Substitutions in a minibinder against a TatD-related deoxyribonuclease

The target is a TatD-related deoxyribonuclease from Atopobiaceae.

Target sequence: MSKKKHHLPAEEVEALSFSDGQLFHDIYGTPRSAPRVLAPVADTHGHLGSLHEHNAAESLARAAAAGVRMLIAPVDIAAEFPRKWADITTFKGWFESTLSEARQALIKLAAADLCVSCDLPAEYLFEHTYFMVGAHPYSAPDYNQEAEQRLFELLEHPLCVGVGEIGLDFGPYCEVSEEVQRKVFERQLSIAHEYNQRVELHLRDGADDTHAHDLALEILNRMGVPKAGCDLHCYTDGPEVMKPFADLGCFVAFGGAATFKRSDDIRAAMISCPEAQLLSETDFPYMAPEPLRGGECTPAMVVHTVERLAELRWQQLDIPKEKTYTILWENAQHFVGLA

Starting binder: MSRRIQKILEELREILEKIKSSDHGSEDRRKAFKEAEEFYEEAKDKDADPSDVLKLIRKMISIIEDFFDDDDDDVEEIIESLYDLLDAFRRMRR

Every structure and binding outcome here is a computed prediction, and nothing has been measured.

1. The first mutant of the starting design, our initial reference, carries p.Ser81Gln and p.Asp87Tyr in helix 4. Ser81 hydrogen-bonds to target Arg262, while Asp87 salt-bridges to target Arg293 and hydrogen-bonds to the Met287 backbone. Predicted binding is reduced. Gln81 finds no lasting partner, and Tyr87 lies against Phe260 and Met287 with a hydrogen bond to Arg293. The added bulk probably cannot replace the lost polar pairings.

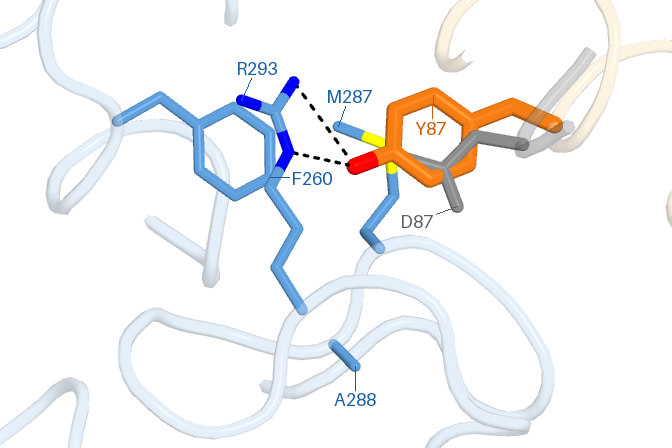
The p.Asp87Tyr site, with the old side chain gray, the new one orange, and target Phe260, Met287 and Arg293 blue. These views use one predicted model apiece and draw its polar contacts as dashes; the description keeps to bonds found in a majority of the models.

2. Next come p.Glu80Arg and p.Arg93Met. Glu80 rests against target Lys261 and Arg262 and pairs with Arg293, while Arg93 touches target His52. This is a poorer predicted binder. Arg80 keeps only the Arg262 contact, and Met93 makes a backbone hydrogen bond to His52. A positive charge in this basic patch is the likelier culprit.

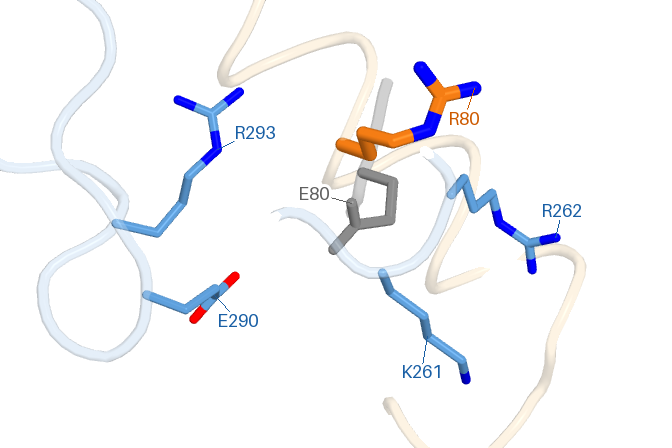
The p.Glu80Arg substitution with target Lys261, Arg262, Glu290 and Arg293.

3. The substitutions p.Ala88Glu and p.Met92Gln change two helix 4 residues that contact target Tyr173. Predicted binding is improved, and this mutant becomes the reference. Both new residues still touch Tyr173, and Gln92 adds a hydrogen bond to target Tyr138. Long polar side chains may suit tyrosines, which offer both a ring and a hydroxyl.

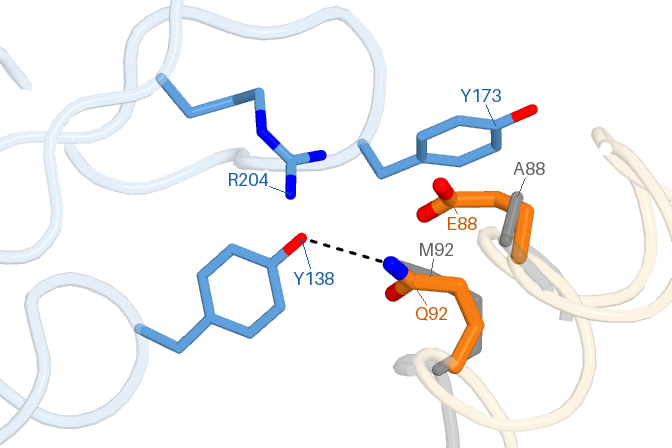
The p.Ala88Glu and p.Met92Gln substitutions with target Tyr138, Tyr173 and Arg204.

4. With p.Glu80Leu and p.Asp87Leu, two acids that salt-bridge to target Arg293 turn hydrophobic. The result is a far poorer predicted binder. No reliable bound arrangement emerges, so the new contacts are unknown, but leucine cannot balance the arginine's charge, which plausibly explains the loss.

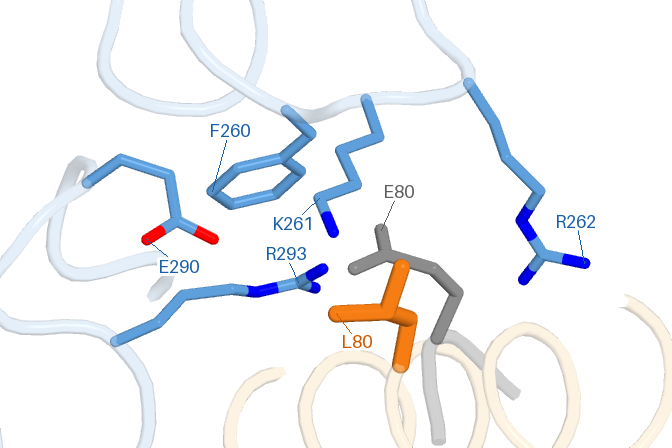
The p.Glu80Leu substitution laid onto the reference pose, near target Lys261, Arg262 and Arg293.

5. This mutant combines p.Asp84Thr and p.Arg91Trp. Asp84 bridges target Arg262 and Arg293, while Arg91 pairs with target Asp283 and leans on Tyr286. Predicted binding is sharply reduced. Thr84 holds nothing consistently, Trp91 meets target His47, His136, Tyr138 and Tyr286, and the binder shifts. Aromatic contact apparently fails to make up for the lost salt bridges.

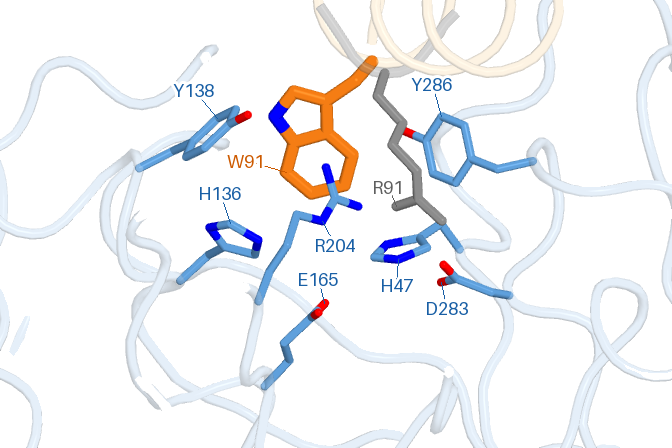
The p.Arg91Trp substitution with target His47, His136, Tyr138, Asp283 and Tyr286.

6. Now take p.Asp66Gln and p.Arg90Tyr. Asp66, in helix 3, contacts target Ser2, Lys4 and Lys5. Arg90 salt-bridges to target Glu53, touches Tyr286 and Glu296, and hydrogen-bonds to the Gly294 and Gly295 backbone. The mutant is a much poorer predicted binder. Gln66 disengages, while Tyr90 hydrogen-bonds to Glu53 and the Glu296 backbone but lacks the charge and glycine bonds. Either loss could matter.

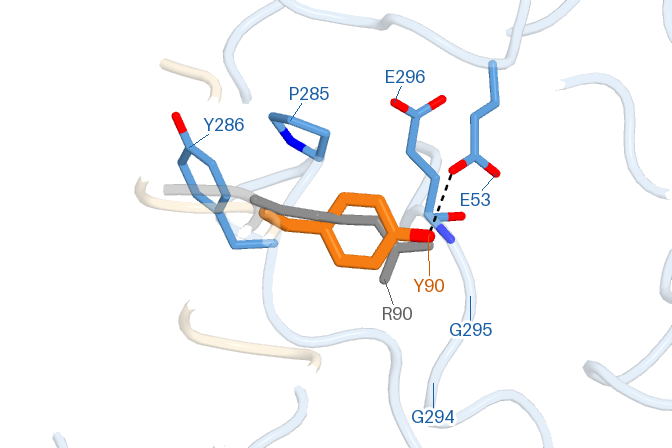
The p.Arg90Tyr substitution with target Glu53, Tyr286, Gly294, Gly295 and Glu296.

7. Here p.Lys7His accompanies p.Arg90Ala. Lys7, in helix 1, hydrogen-bonds to the target's Pro172 backbone and touches Tyr173, and Arg90 holds the network just described. Predicted binding is reduced. His7 lies against Pro172 and Tyr173, whereas Ala90 retains only Tyr286. Stripping away the arginine's polar bonds is the probable cost.

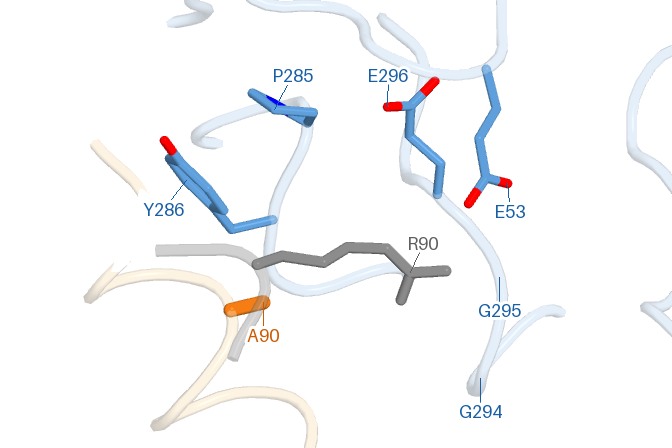
The p.Arg90Ala substitution with target Glu53, Tyr286, Gly294 and Gly295.

8. The pair p.Asp66Asn and p.Arg93Met alters the residues facing the target's N-terminus and His52, respectively. Predicted binding is essentially unchanged, so the reference stays. Asn66 preserves the hydrogen bond to the Lys5 backbone, and Met93 bonds to His52 through its own backbone. Neither charge seems essential, which points to Arg80 as the problem in mutant 2.

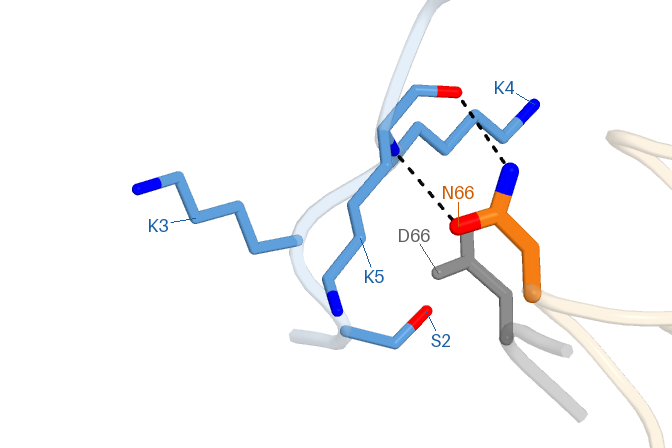
The p.Asp66Asn substitution with target Ser2, Lys3, Lys4 and Lys5.

9. In p.Tyr83Glu with p.Glu88Ser, the outgoing Tyr83 covers target Arg293 and Gly294, and Glu88 touches target Tyr173. Predicted binding is greatly reduced, and the binder cannot be placed with confidence. Since the starting design manages with a small Ala88, losing the ring at 83 looks the more likely cause.

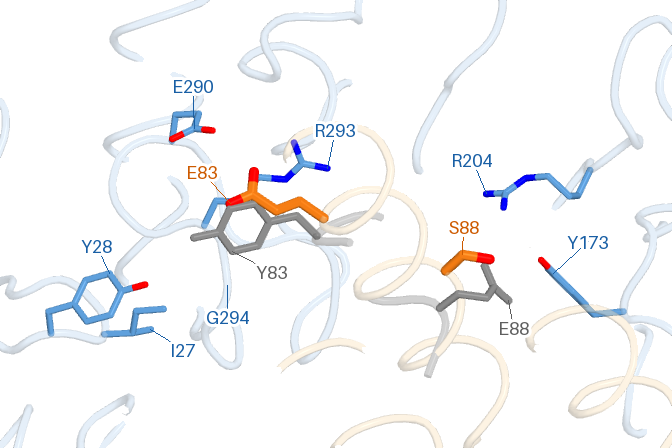
The p.Tyr83Glu and p.Glu88Ser substitutions with target Tyr173, Glu290, Arg293 and Gly294.

10. Two aromatics enter through p.Asp66Trp and p.Glu77Tyr. Asp66 sits by target Lys4 and Lys5, and Glu77 salt-bridges to target Arg262. Predicted binding stays about level, and neither is kept. Trp66 contacts target His6 and His7 instead, while Tyr77 rests against Arg262. The new packing may offset the lost polar bonds.

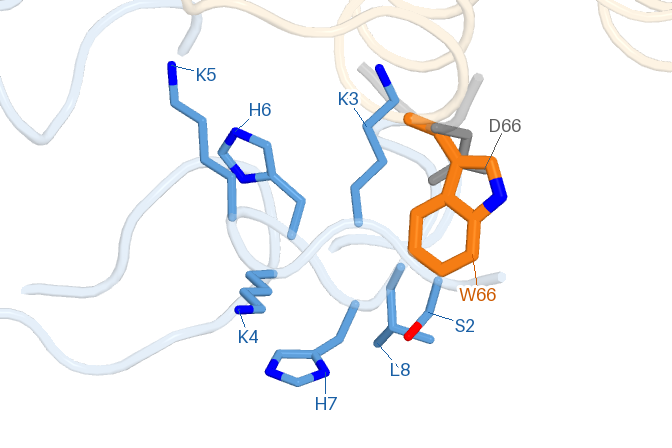
The p.Asp66Trp substitution with target Lys4, Lys5, His6 and His7.

11. The substitutions p.Arg4Pro and p.Ser62Asp fall in helices 1 and 3. Arg4 only grazes target Tyr138 and Tyr173, as Ser62 does target Lys5 and His7. This is a better predicted binder and the new reference. Pro4 meets target Glu175, Asp62 hydrogen-bonds to His7, and Glu88 gains a hydrogen bond to Tyr138. An acid may suit the target's basic N-terminus, though the credit cannot be divided.

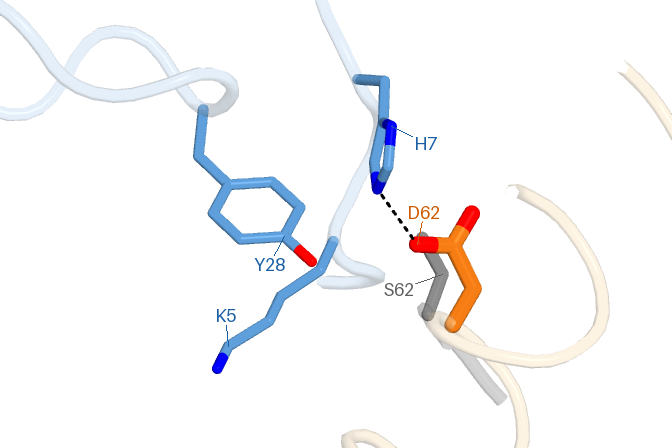
The p.Ser62Asp substitution with target Lys5, His7 and Tyr28.

12. Both p.Arg90Lys and p.Arg93Lys conserve charge. Arg90 links target Glu53 to the Gly294–Gly295 backbone, and Arg93 touches target His52. Predicted binding is heavily reduced. Lys90 keeps Tyr286 and the Gly295 bond but loses Glu53, Gly294 and Glu296, while Lys93 has no stable contact. Position 90 probably needs arginine's branched hydrogen-bonding group as well as its charge.

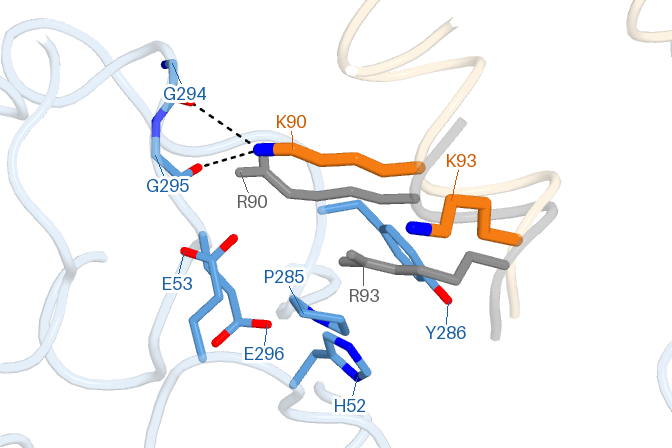
The p.Arg90Lys and p.Arg93Lys substitutions with target His52, Glu53, Tyr286, Gly294 and Gly295.

13. Next are p.Glu77Ile and p.Glu88Lys. Glu77 pairs with target Arg262, while Glu88 bonds to target Tyr138 and touches Tyr173. A poorer predicted binder results. Ile77 hardly reaches Arg262, and Lys88 keeps Tyr173 without the hydrogen bond. Either lost acid could be responsible.

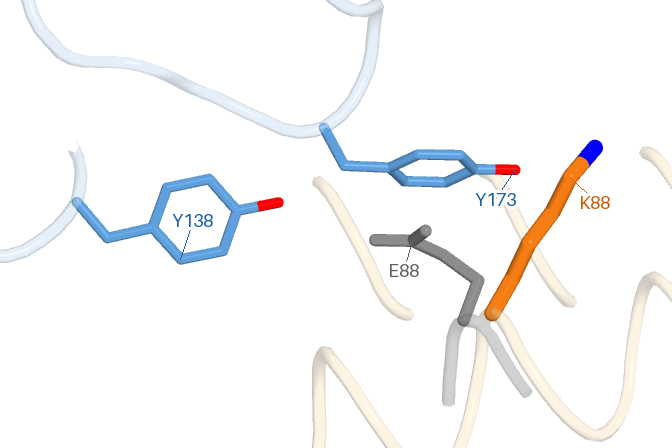
The p.Glu88Lys substitution with target Tyr138 and Tyr173.

14. This mutant pairs p.Lys59Asn, at a helix 3 site with no regular target contact, with p.Glu77Met, at a partner of target Arg262. Predicted binding is reduced. Asn59 is likewise unengaged, and Met77 only brushes Arg262. Together with the tyrosine and isoleucine results, this suggests that position 77 needs real contact with that arginine, through a charge or a ring.

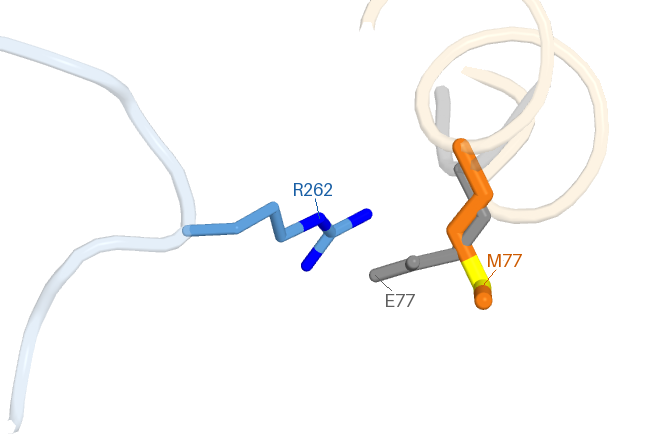
The p.Glu77Met substitution with target Arg262.

15. Leucine arrives twice, in p.Arg58Leu and p.Arg94Leu. Arg58 touches target His7 and pairs with Glu53, while the terminal Arg94 bonds through its backbone to target Arg83. Predicted binding is little changed, and the reference stands. Leu58 retains His7, Leu94 skims target His52 and Arg83, and Asp62 gains contacts with target Lys5 and Tyr28. Both arginines appear dispensable.

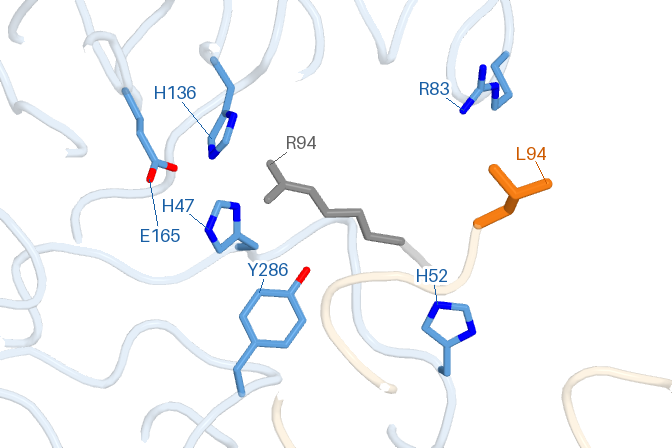
The p.Arg94Leu substitution with target His52, Arg83 and His136.

16. Here p.Lys7Leu joins p.Asp66Asn. Lys7 lies against target Pro172 and Tyr173, and Asp66 now touches only target Lys4. Predicted binding is improved, making this the reference. Leu7 contacts Tyr173, and Asn66 adds Lys5, including a hydrogen bond to its backbone. Leucine should suit the aromatic ring, but Asn66 could contribute despite bringing no gain in mutant 8.

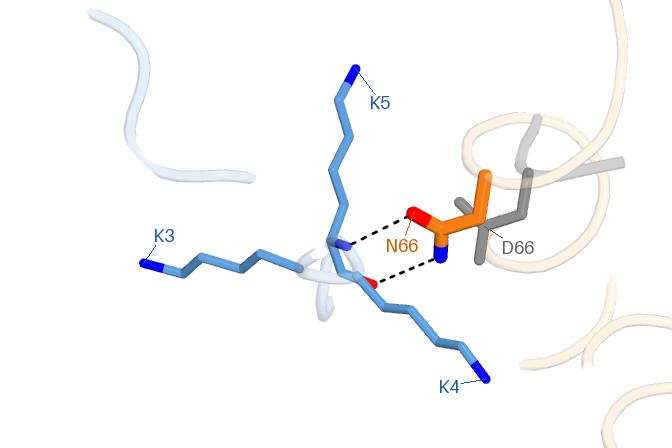
The p.Asp66Asn substitution with target Lys3, Lys4 and Lys5.

17. The substitutions p.Val53Ile and p.Glu65Tyr both sit in helix 3. Val53 has no consistent target contact, while Glu65 pairs with target Lys5 and touches Tyr28. Predicted binding is about the same, so neither is adopted. Ile53 remains unengaged, and Tyr65 lies against Lys5 and Tyr28, perhaps trading the salt bridge for comparable packing.

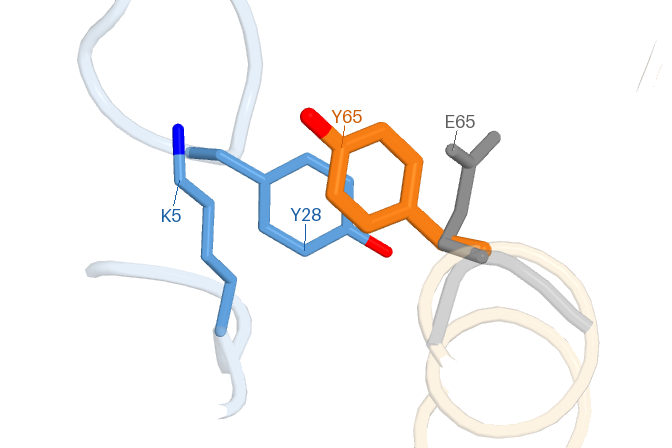
The p.Glu65Tyr substitution with target Lys5 and Tyr28.

The best design is mutant 16, a far better predicted binder than the start, with a confidently modelled interface. It carries p.Arg4Pro, p.Lys7Leu, p.Ser62Asp, p.Asp66Asn, p.Ala88Glu and p.Met92Gln.

Final binder: MSRPIQLILEELREILEKIKSSDHGSEDRRKAFKEAEEFYEEAKDKDADPSDVLKLIRKMIDIIENFFDDDDDDVEEIIESLYDLLDEFRRQRR

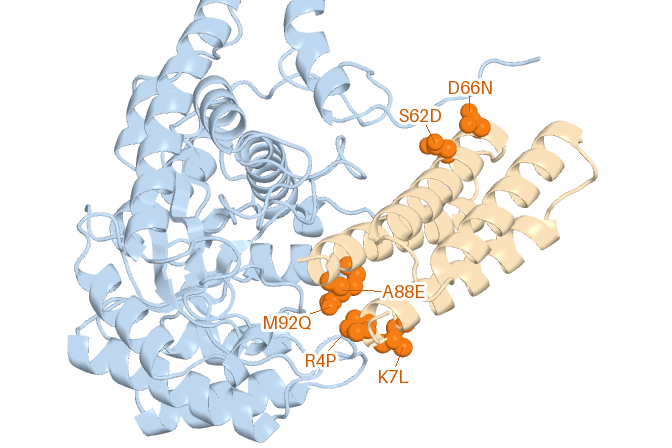
The final complex, with the target pale blue, the binder pale orange and the changed side chains as orange spheres.

The substitutions all come in pairs, so single-position preferences are inferences. The predictions favor a helix 4 that presents acids at 80, 84 and 87 to the target's Arg262 and Arg293 patch, supported by Glu77 and Ser81, with Tyr83 covering Arg293 and Gly294. On the same helix, they favor Arg90 for target Glu53 and the Gly294–Gly295 backbone, and Arg91 for target Asp283.

Around target Tyr138 and Tyr173, the favored binder residues are polar Glu88 and Gln92 alongside nonpolar Pro4 and Leu7. Along the target's N-terminus, they are the short hydrogen-bonding Asp62 and Asn66. Binder positions 58, 65, 93 and 94 look more tolerant. The predictions argue against neutralizing or reversing the central acids, removing the ring at 83, putting aliphatic side chains at 77, and replacing Arg90, even with lysine.